# Minibinder edits against a Bacillus GNAT acetyltransferase

Target, a GNAT acetyltransferase from Bacillus: MLLDEGFDLYAAKIEVCRELNNIEALEKQYTYRSIEEGTLSEREFTCIWEQCMLESGNRPSILNVDEHLHSVQTELGKGWEKSCIVFYDKNEPIGLSIPHIEPGTESEGRLFYFGVMPYYRGKGSASQLHLQSLHMLKEMGAIYYIGSTHTSNEKMQRIFWRNNCVIKTEIESYYKLFKKG

Starting binder: MKLDPDLVMVDIHRQDNARGRTPIFDFNLPGAATIKDALALAQERLRTDTDMSPERRSALEALIRSLAGGRDA

This is the structural model for those sequences.
């Protein structure tokens, strides 16, 4: 019915869920910096974010990194600086994560973004950085984590599987443009 | 006065069929001619509409993530 009404598919995603109360211990904790701490500038953060997006498994974005940062500020509101995290290995940035409590909830943890620098991919570290991000959500007061990715992002789906996340929802977004007059 | 197009987004949330519901969420985004316009309107609605149910608010947040693209997590 809906598909035959002239709508087009825009995106197909999965959402996964994981309880955080029994989260496994980290085997390795990477050092990190945040914008809130003052040791990471907005320019440094967006530069690293842009690099993490290169050749990622994500569908292309309609936004540049400055527009993505604006979305963080707009959607997360006050306190957004504490969510802007870069991970390091031997003083080199290796990944980026934006853990937060979903606005409108008290306990739902999400990552606004998660990515690994291209040169650091393929070392098995992505799952550990993701797990460390889930620990950060727990420290922020999250009781459960909701993750999402496009159905075509096999790399992120493998990270979900490795970190004991379970698929709960498949989301299809459809659109139609109606012209007035 | 200029006539504006209307963009309608429909999100279908399919859960495992073992006992799940299939919620459907419609979002009318008046005046949006592009996906970027739609994103801006959706973000504004998230900030300003205090009467949404928690389920509809969560669905709007999911729509925003879909419109923006480029986000894993």
């Amino acid at each position: 019915m809906l598909l035959d009404e002239g709508f087009d598919l825009y995106a197909a995603k999965i959402e996964v869920c994981r309880e955080l109360n029994n989260i496994e211990a980290l085997e390795k904790q990477y050092t990190y910096r945040s914008i809130e701490e003052g040791t990471l500038s907005e320019r440094e953060f967006t530069c690293i974010w842009e690099q993490c997006m290169l050749e990622s498994g994500n569908r292309p974005s309609i936004l540049n990194v400055d527009e993505h940062l604006h979305s963080v500020q707009t959607e997360l509101g006050k306190g957004w600086e504490k969510s802007c995290i870069v991970f390091y290995d031997k003083n080199e940035p290796i990944g980026l994560s934006i853990p937060h409590i979903e606005p409108g909830t008290e306990s739902e943890g999400r990552l606004f973004y998660f990515g690994v620098m291209p040169y650091y991919r393929g070392k098995g570290s992505a799952s550990q950085l993701h797990l460390q991000s889930l620990h950060m959500l727990k420290e922020m007061g999250a009781i459960y984590y909701i993750g999402s990715t496009h159905t075509s992002n096999e790399k992120m789906q493998r990270i979900f599987w490795r970190n004991n996340c379970v698929i709960k929802t498949e989301i299809e977004s459809y659109y139609k443009l109606f012209k007035k007059g | 006065m200029k006539l504006d197009p209307d963009l309608v987004m429909v999100d279908i949330h399919r859960q495992d069929n073992a006992r799940g519901r299939t919620p459907i969420f419609d979002f009318n985004l008046p005046g949006a001619a592009t996906i970027k316009d739609a994103l801006a309107l959706a973000q504004e609605r998230l900030r300003t509409d205090t009467d949404m149910s928690p389920e509809r608010r969560s669905a709007l947040e999911a729509l925003i993530r879909s419109l923006a693209g480029g986000r894993d997590a």

All structures, and each edit's effect on binding, were computed rather than measured.

## The binder's first strand

In round 1, the predicted effect of V8→R + A33→G on binding was positive. Like valine, R8 lay against target F7 and F178 and paired its backbone with target K176, probably using its aliphatic stem for the packing. Binder position 33 only grazed target L177 either way. These unchanged contacts did not explain the gain. Both edits entered the running best.

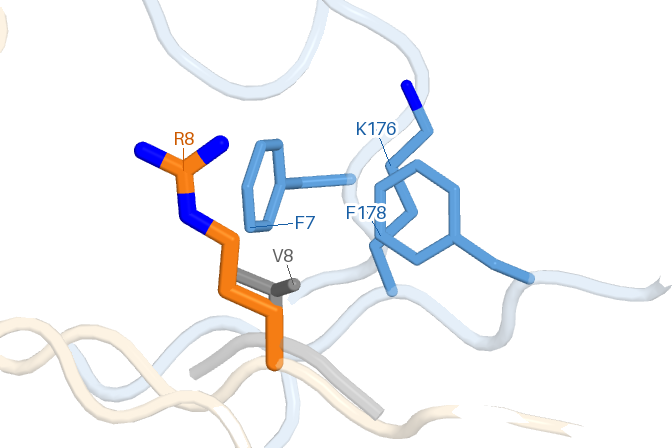
V8→R beside target F7, K176 and F178, with the old side chain gray, the new one orange and target residues blue. Dashes in these pictures mark polar contacts in a single prediction; only those that persist from model to model count as bonds in the text.

With L7→Q + V10→F + I64→H in round 2, the binder was predicted to grip the target far worse. No reliable pose emerged, and the edits were dropped. Binder L7 had rested on target Y175 and L177, and V10 on target L2 and F7, while I64 hardly reached the target. Lost hydrophobic packing, crowding or a disturbed binder fold could each have been responsible.

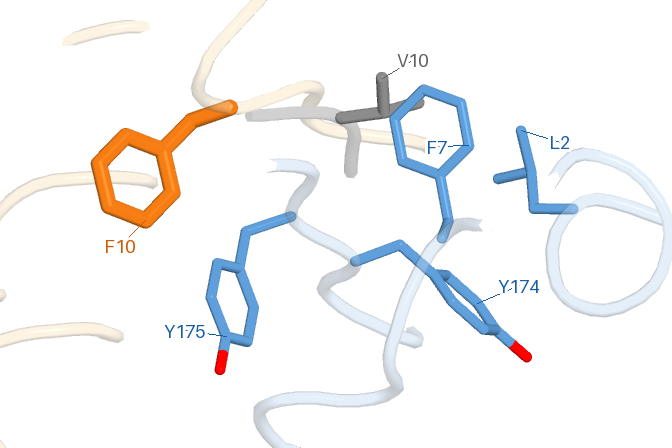
V10→F laid onto the earlier pose, with target L2, F7, Y174 and Y175.

In round 3's R8→I + D11→V + S66→Q variant, predicted recognition of the target was poorer than in the running best. Binder I8 kept arginine's contacts, but V11 lost aspartate's hydrogen bond to target S173. Binder Q66 made new hydrogen bonds to target S173 and the I171 backbone, apparently without compensating. None of the edits was kept.

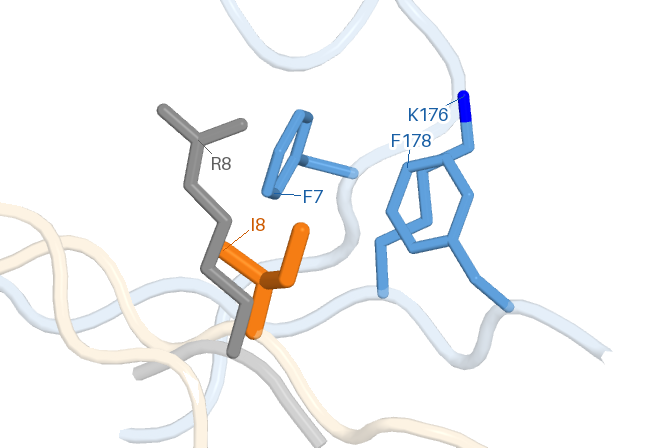
R8→I with target F7, K176 and F178.

## The binder's second helix and tail

The N17→L + G69→A variant was compared with the running best in round 4, and its predicted binding was far worse. It could not be placed reliably and was discarded. Binder N17 had made no lasting contact, whereas the G69 backbone had hydrogen-bonded to target S61. The tail may have needed glycine's small size or flexibility there.

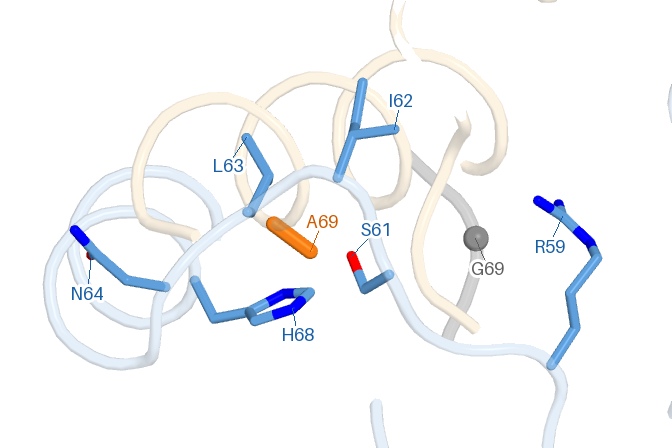
G69→A overlaid on the earlier pose, near target R59, S61, I62 and L63.

As a variant of the running best, round 5's R65→Y + G70→L + A73→V was a far weaker predicted binder. It had no dependable pose and was set aside. Binder R65 had formed a salt bridge with target E102, which tyrosine cannot replace. Binder A73 had nestled against target L111 and F114, and G70 had skimmed the loop around target R59, so larger side chains may not have fitted.

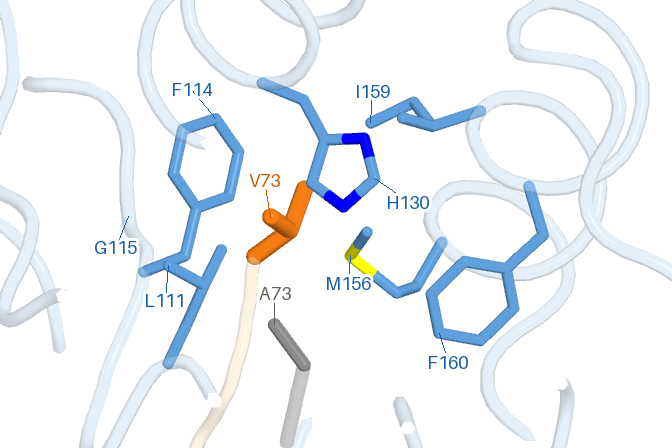
A73→V laid onto the earlier pose, among target L111, F114, M156 and F160.

In round 6, the computed effect of P54→V + R65→Y + A68→G on binding was strongly negative. The pose was uncertain, and the running best stood. Binder P54 had no stable target partner, while the A68 backbone had bonded to target S61. Losing the bridge to target E102 was again a possible cause, but glycine could also have loosened the helix end.

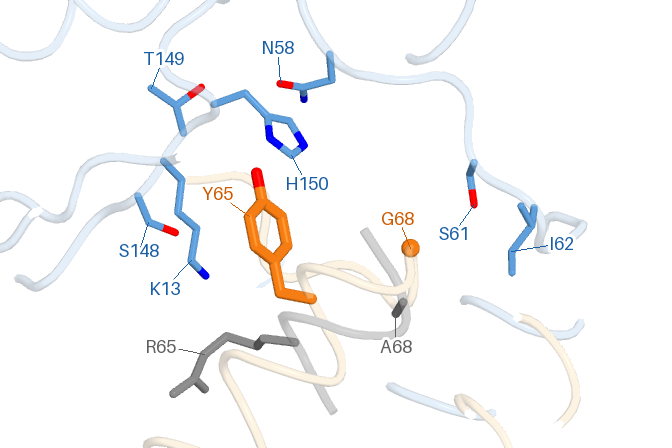
R65→Y and A68→G with target K13, N58, S61 and I62.

## The strand edge and the tail's contacts

With R14→F + G70→Y in round 7, the binder was expected to hold the target far less well. No trustworthy pose was found, and neither edit was retained. Binder R14 had paired with target E170 through its backbone, which phenylalanine could in principle also do. Bulk at binder position 70 was a plausible problem, though it was not tested alone.

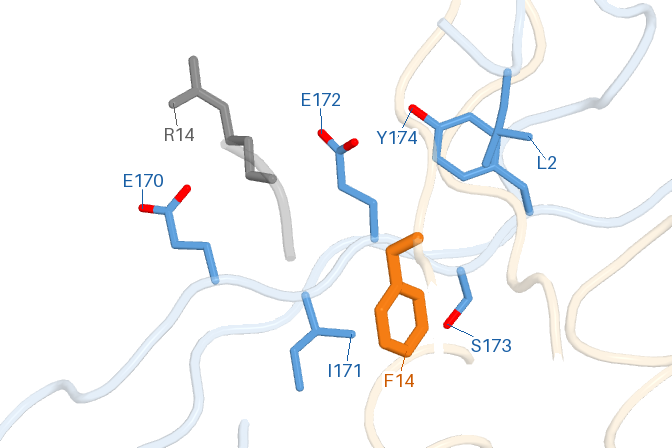
R14→F superimposed on the earlier pose, with target E170, E172 and Y174.

In round 8's L3→K + H13→R variant, modelled recognition was poorer than in the running best. Binder position 3 still only brushed target K180, and R13 lay on target T169 as histidine had. The contacts offered no clear reason for the decline, and both edits were dropped.

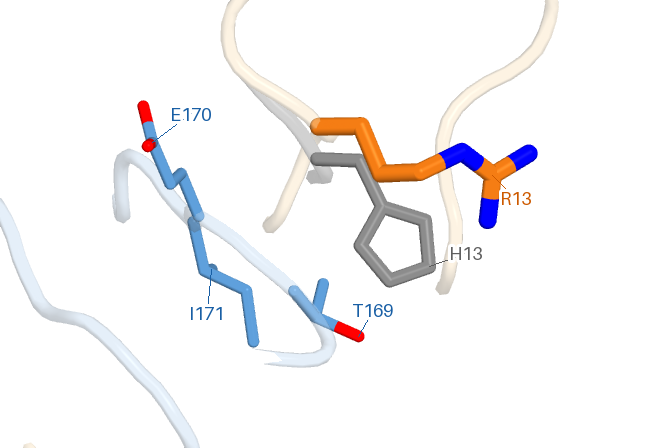
H13→R with target T169, E170 and I171.

Round 9 weighed L67→R + D72→E against the running best, and computed binding was far worse. Binder R67 leaned on target Y10 but lost the backbone hydrogen bond to it. Binder D72 had hydrogen-bonded to target T149 and N153, whereas the longer glutamate met target M156 instead. The bond from binder G69 to target S61 also vanished, suggesting a displaced tail. The pair was discarded.

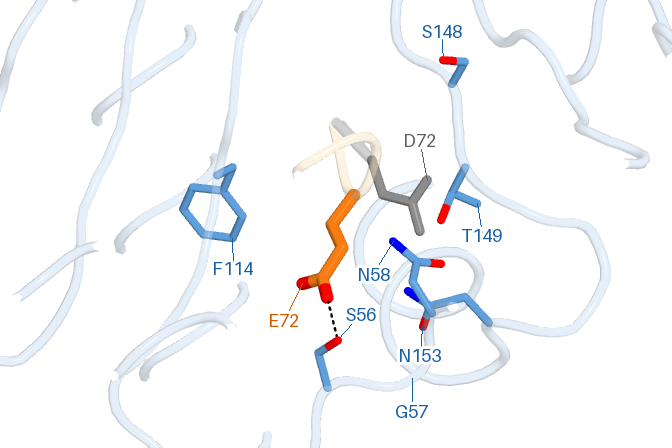
D72→E with target N58, S148, T149 and N153.

Relative to the running best, round 10's R14→K + R71→V was predicted to be a much weaker binder. It lacked a reliable pose and was not kept. Lysine preserved the charge at binder position 14. Valine, however, had neither the charge nor the reach of R71, which had bridged to target E75 and lain against target F112, making that edit the likelier cause.

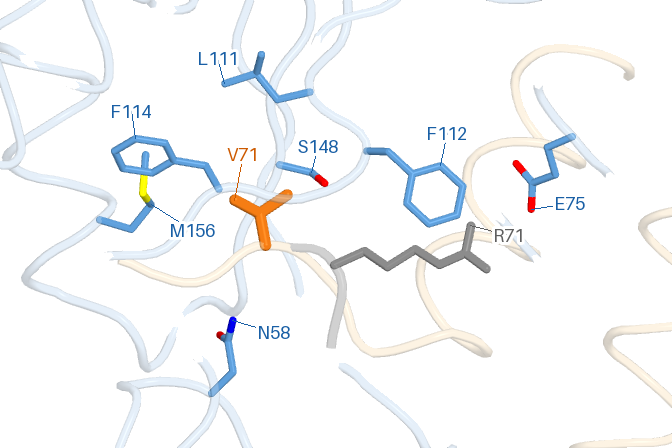
R71→V with target E75, L111 and F112.

In round 11, the modelled effect of P54→D + G70→D on binding was negative. Binder position 54 still made no lasting contact. D70 gained hydrogen bonds to target S56 and N58, but binder G69 lost its bond to target S61, and D72 its packing against target N58 and T149. A side chain at position 70 seemed to unsettle its neighbours, and the running best stood.

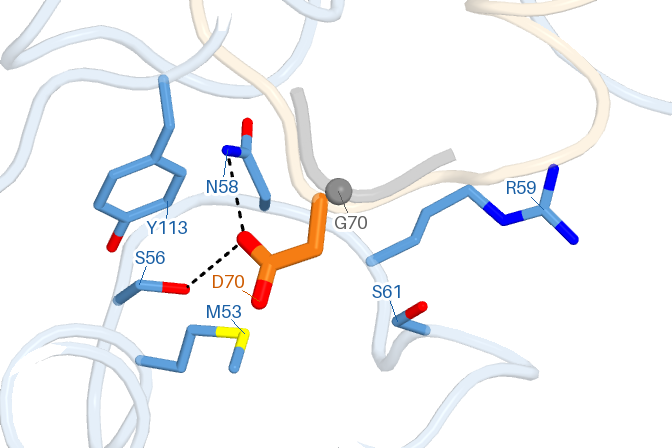
G70→D with target M53, S56, N58 and S61.

With D6→P + I24→V + A68→M in round 12, the predicted grip was far worse. Proline, which lacks an amide hydrogen, gave up binder D6's backbone bond to target F178. Binder M68 added packing against target L63, H68 and F112, yet G69 again lost its bond to target S61. Binder position 24 had no consistent contact either way. The backbone losses may have outweighed the gains, and all three edits were dropped.

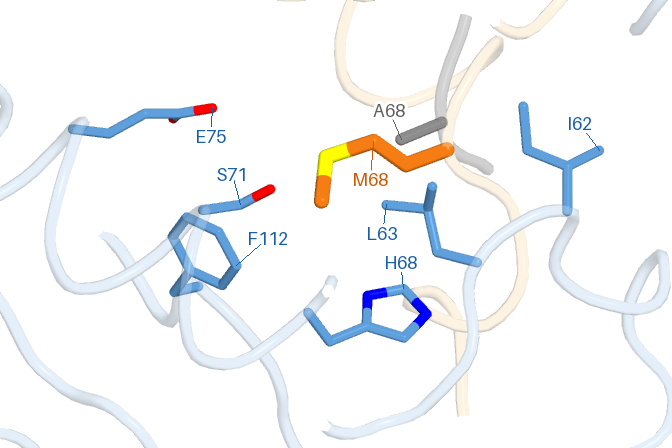
A68→M with target I62, L63, H68 and F112.

## The binder's helices near target E75 and E102

In round 13's L29→F + Q43→K + E61→R variant, predicted recognition was improved over the running best. Binder K43 kept glutamine's hydrogen bond to target S71 and added a salt bridge to target E75. Replacing binder E61 removed a negative charge beside target E102, while F29 made no stable contact. Better charge matching was a likely explanation, though no edit was isolated. All three were carried forward.

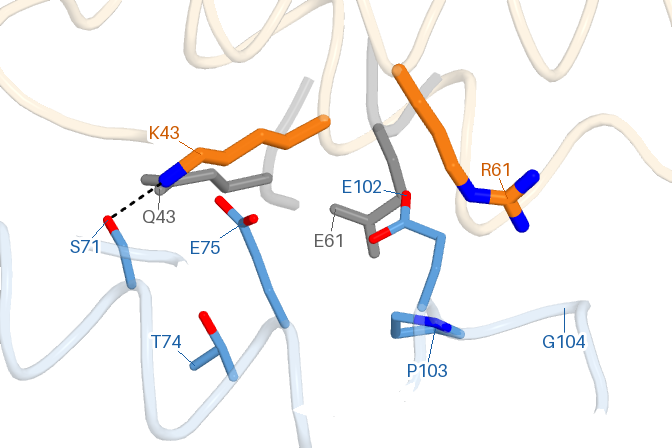
Q43→K and E61→R with target S71, E75, E102 and P103.

Round 14 set H13→K + R61→L + R65→D against the running best, and predicted binding was far worse. Binder D65 lost the salt bridge to target E102 and brought a negative charge near target E75. Binder L61 lost touch with the target, K13 met target T169 rather than I171, and the pose shifted. This acidic region appeared to prefer positive partners, and the edits were discarded.

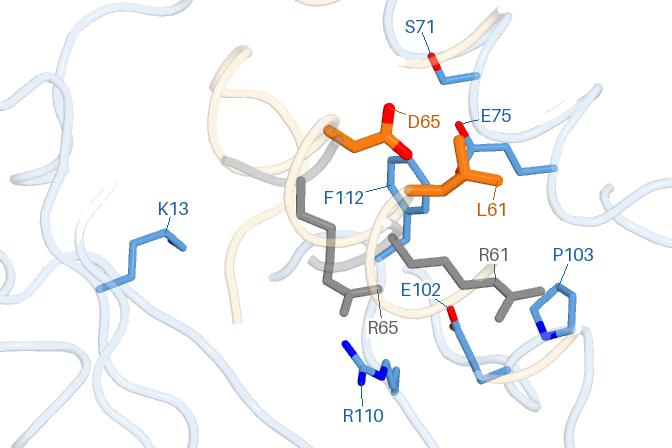
R65→D and R61→L with target E75, E102, R110 and F112.

## The interface rim and the binder's outer surface

As a variant of the running best, round 15's R19→D + P23→D + D26→A was a stronger predicted binder. None of these positions held a target contact before or after, so the effect was presumably indirect. The first strand's pairing slid by two residues, with binder D6 now bonding to the backbone of target K180, and R8 to that of target F178. All three edits were kept.

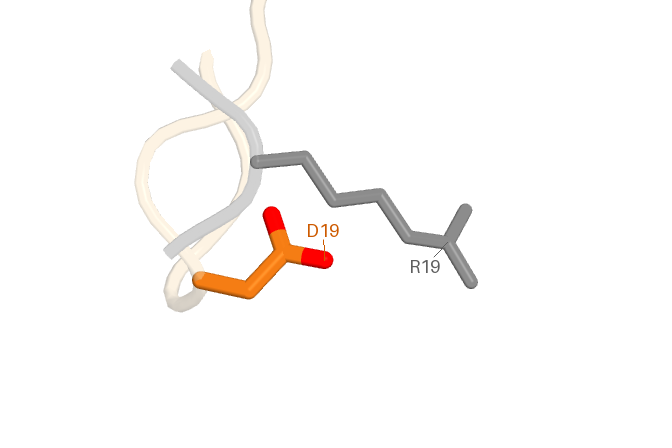
R19→D, with the old binder laid onto the new pose and no target residue near enough to draw.

In round 16, the predicted effect of G33→A + R45→Q + S66→M on binding was about neutral. Binder M66 packed against target Y10, A11, K13, I171 and S173, while positions 33 and 45 made little or no contact. Binder K43 lost its bridge to target E75, perhaps cancelling the gain. The running best was unchanged.

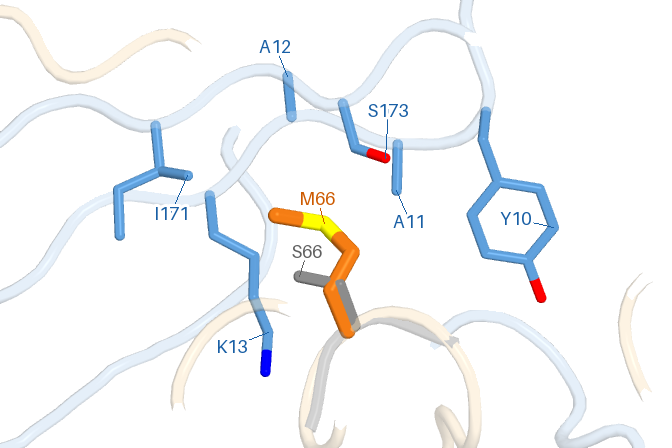
S66→M with target Y10, A11, K13, I171 and S173.

## The whole interface

The overall best design came from round 15 and was predicted to bind far better than the start. It carried V8→R + R19→D + P23→D + D26→A + L29→F + A33→G + Q43→K + E61→R.

Final binder: MKLDPDLRMVDIHRQDNADGRTDIFAFNFPGAGTIKDALALAKERLRTDTDMSPERRSALRALIRSLAGGRDA

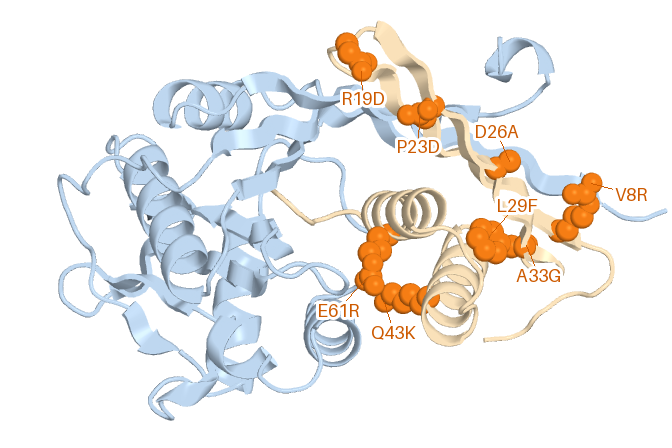
The final complex, with the target pale blue, the binder pale orange and side chains that differ from the start as orange spheres.

The predictions favored a binder strand, with its flanking loops, pairing backbone to backbone along target K168 to K180. Hydrophobic binder V10 and I12 covered target L2, F7, Y174 and F178, while binder I35 and L39 met target I62 and L63. Long, positive side chains suited the acidic patch, with binder K43 and R71 bridging to target E75, and R65 to target E102.

In and beside the binder's tail, the predictions favored keeping small residues at 68, 69, 70 and 73, and aspartate at 72. Since edits always came in groups, the things to avoid remained inferences: bulk in the tail, proline where the backbone pairs, and negative charge facing target E75 or E102. Extra side-chain contacts did not pay off when existing hydrogen bonds or salt bridges were lost alongside them in rounds 3, 11, 12 and 16.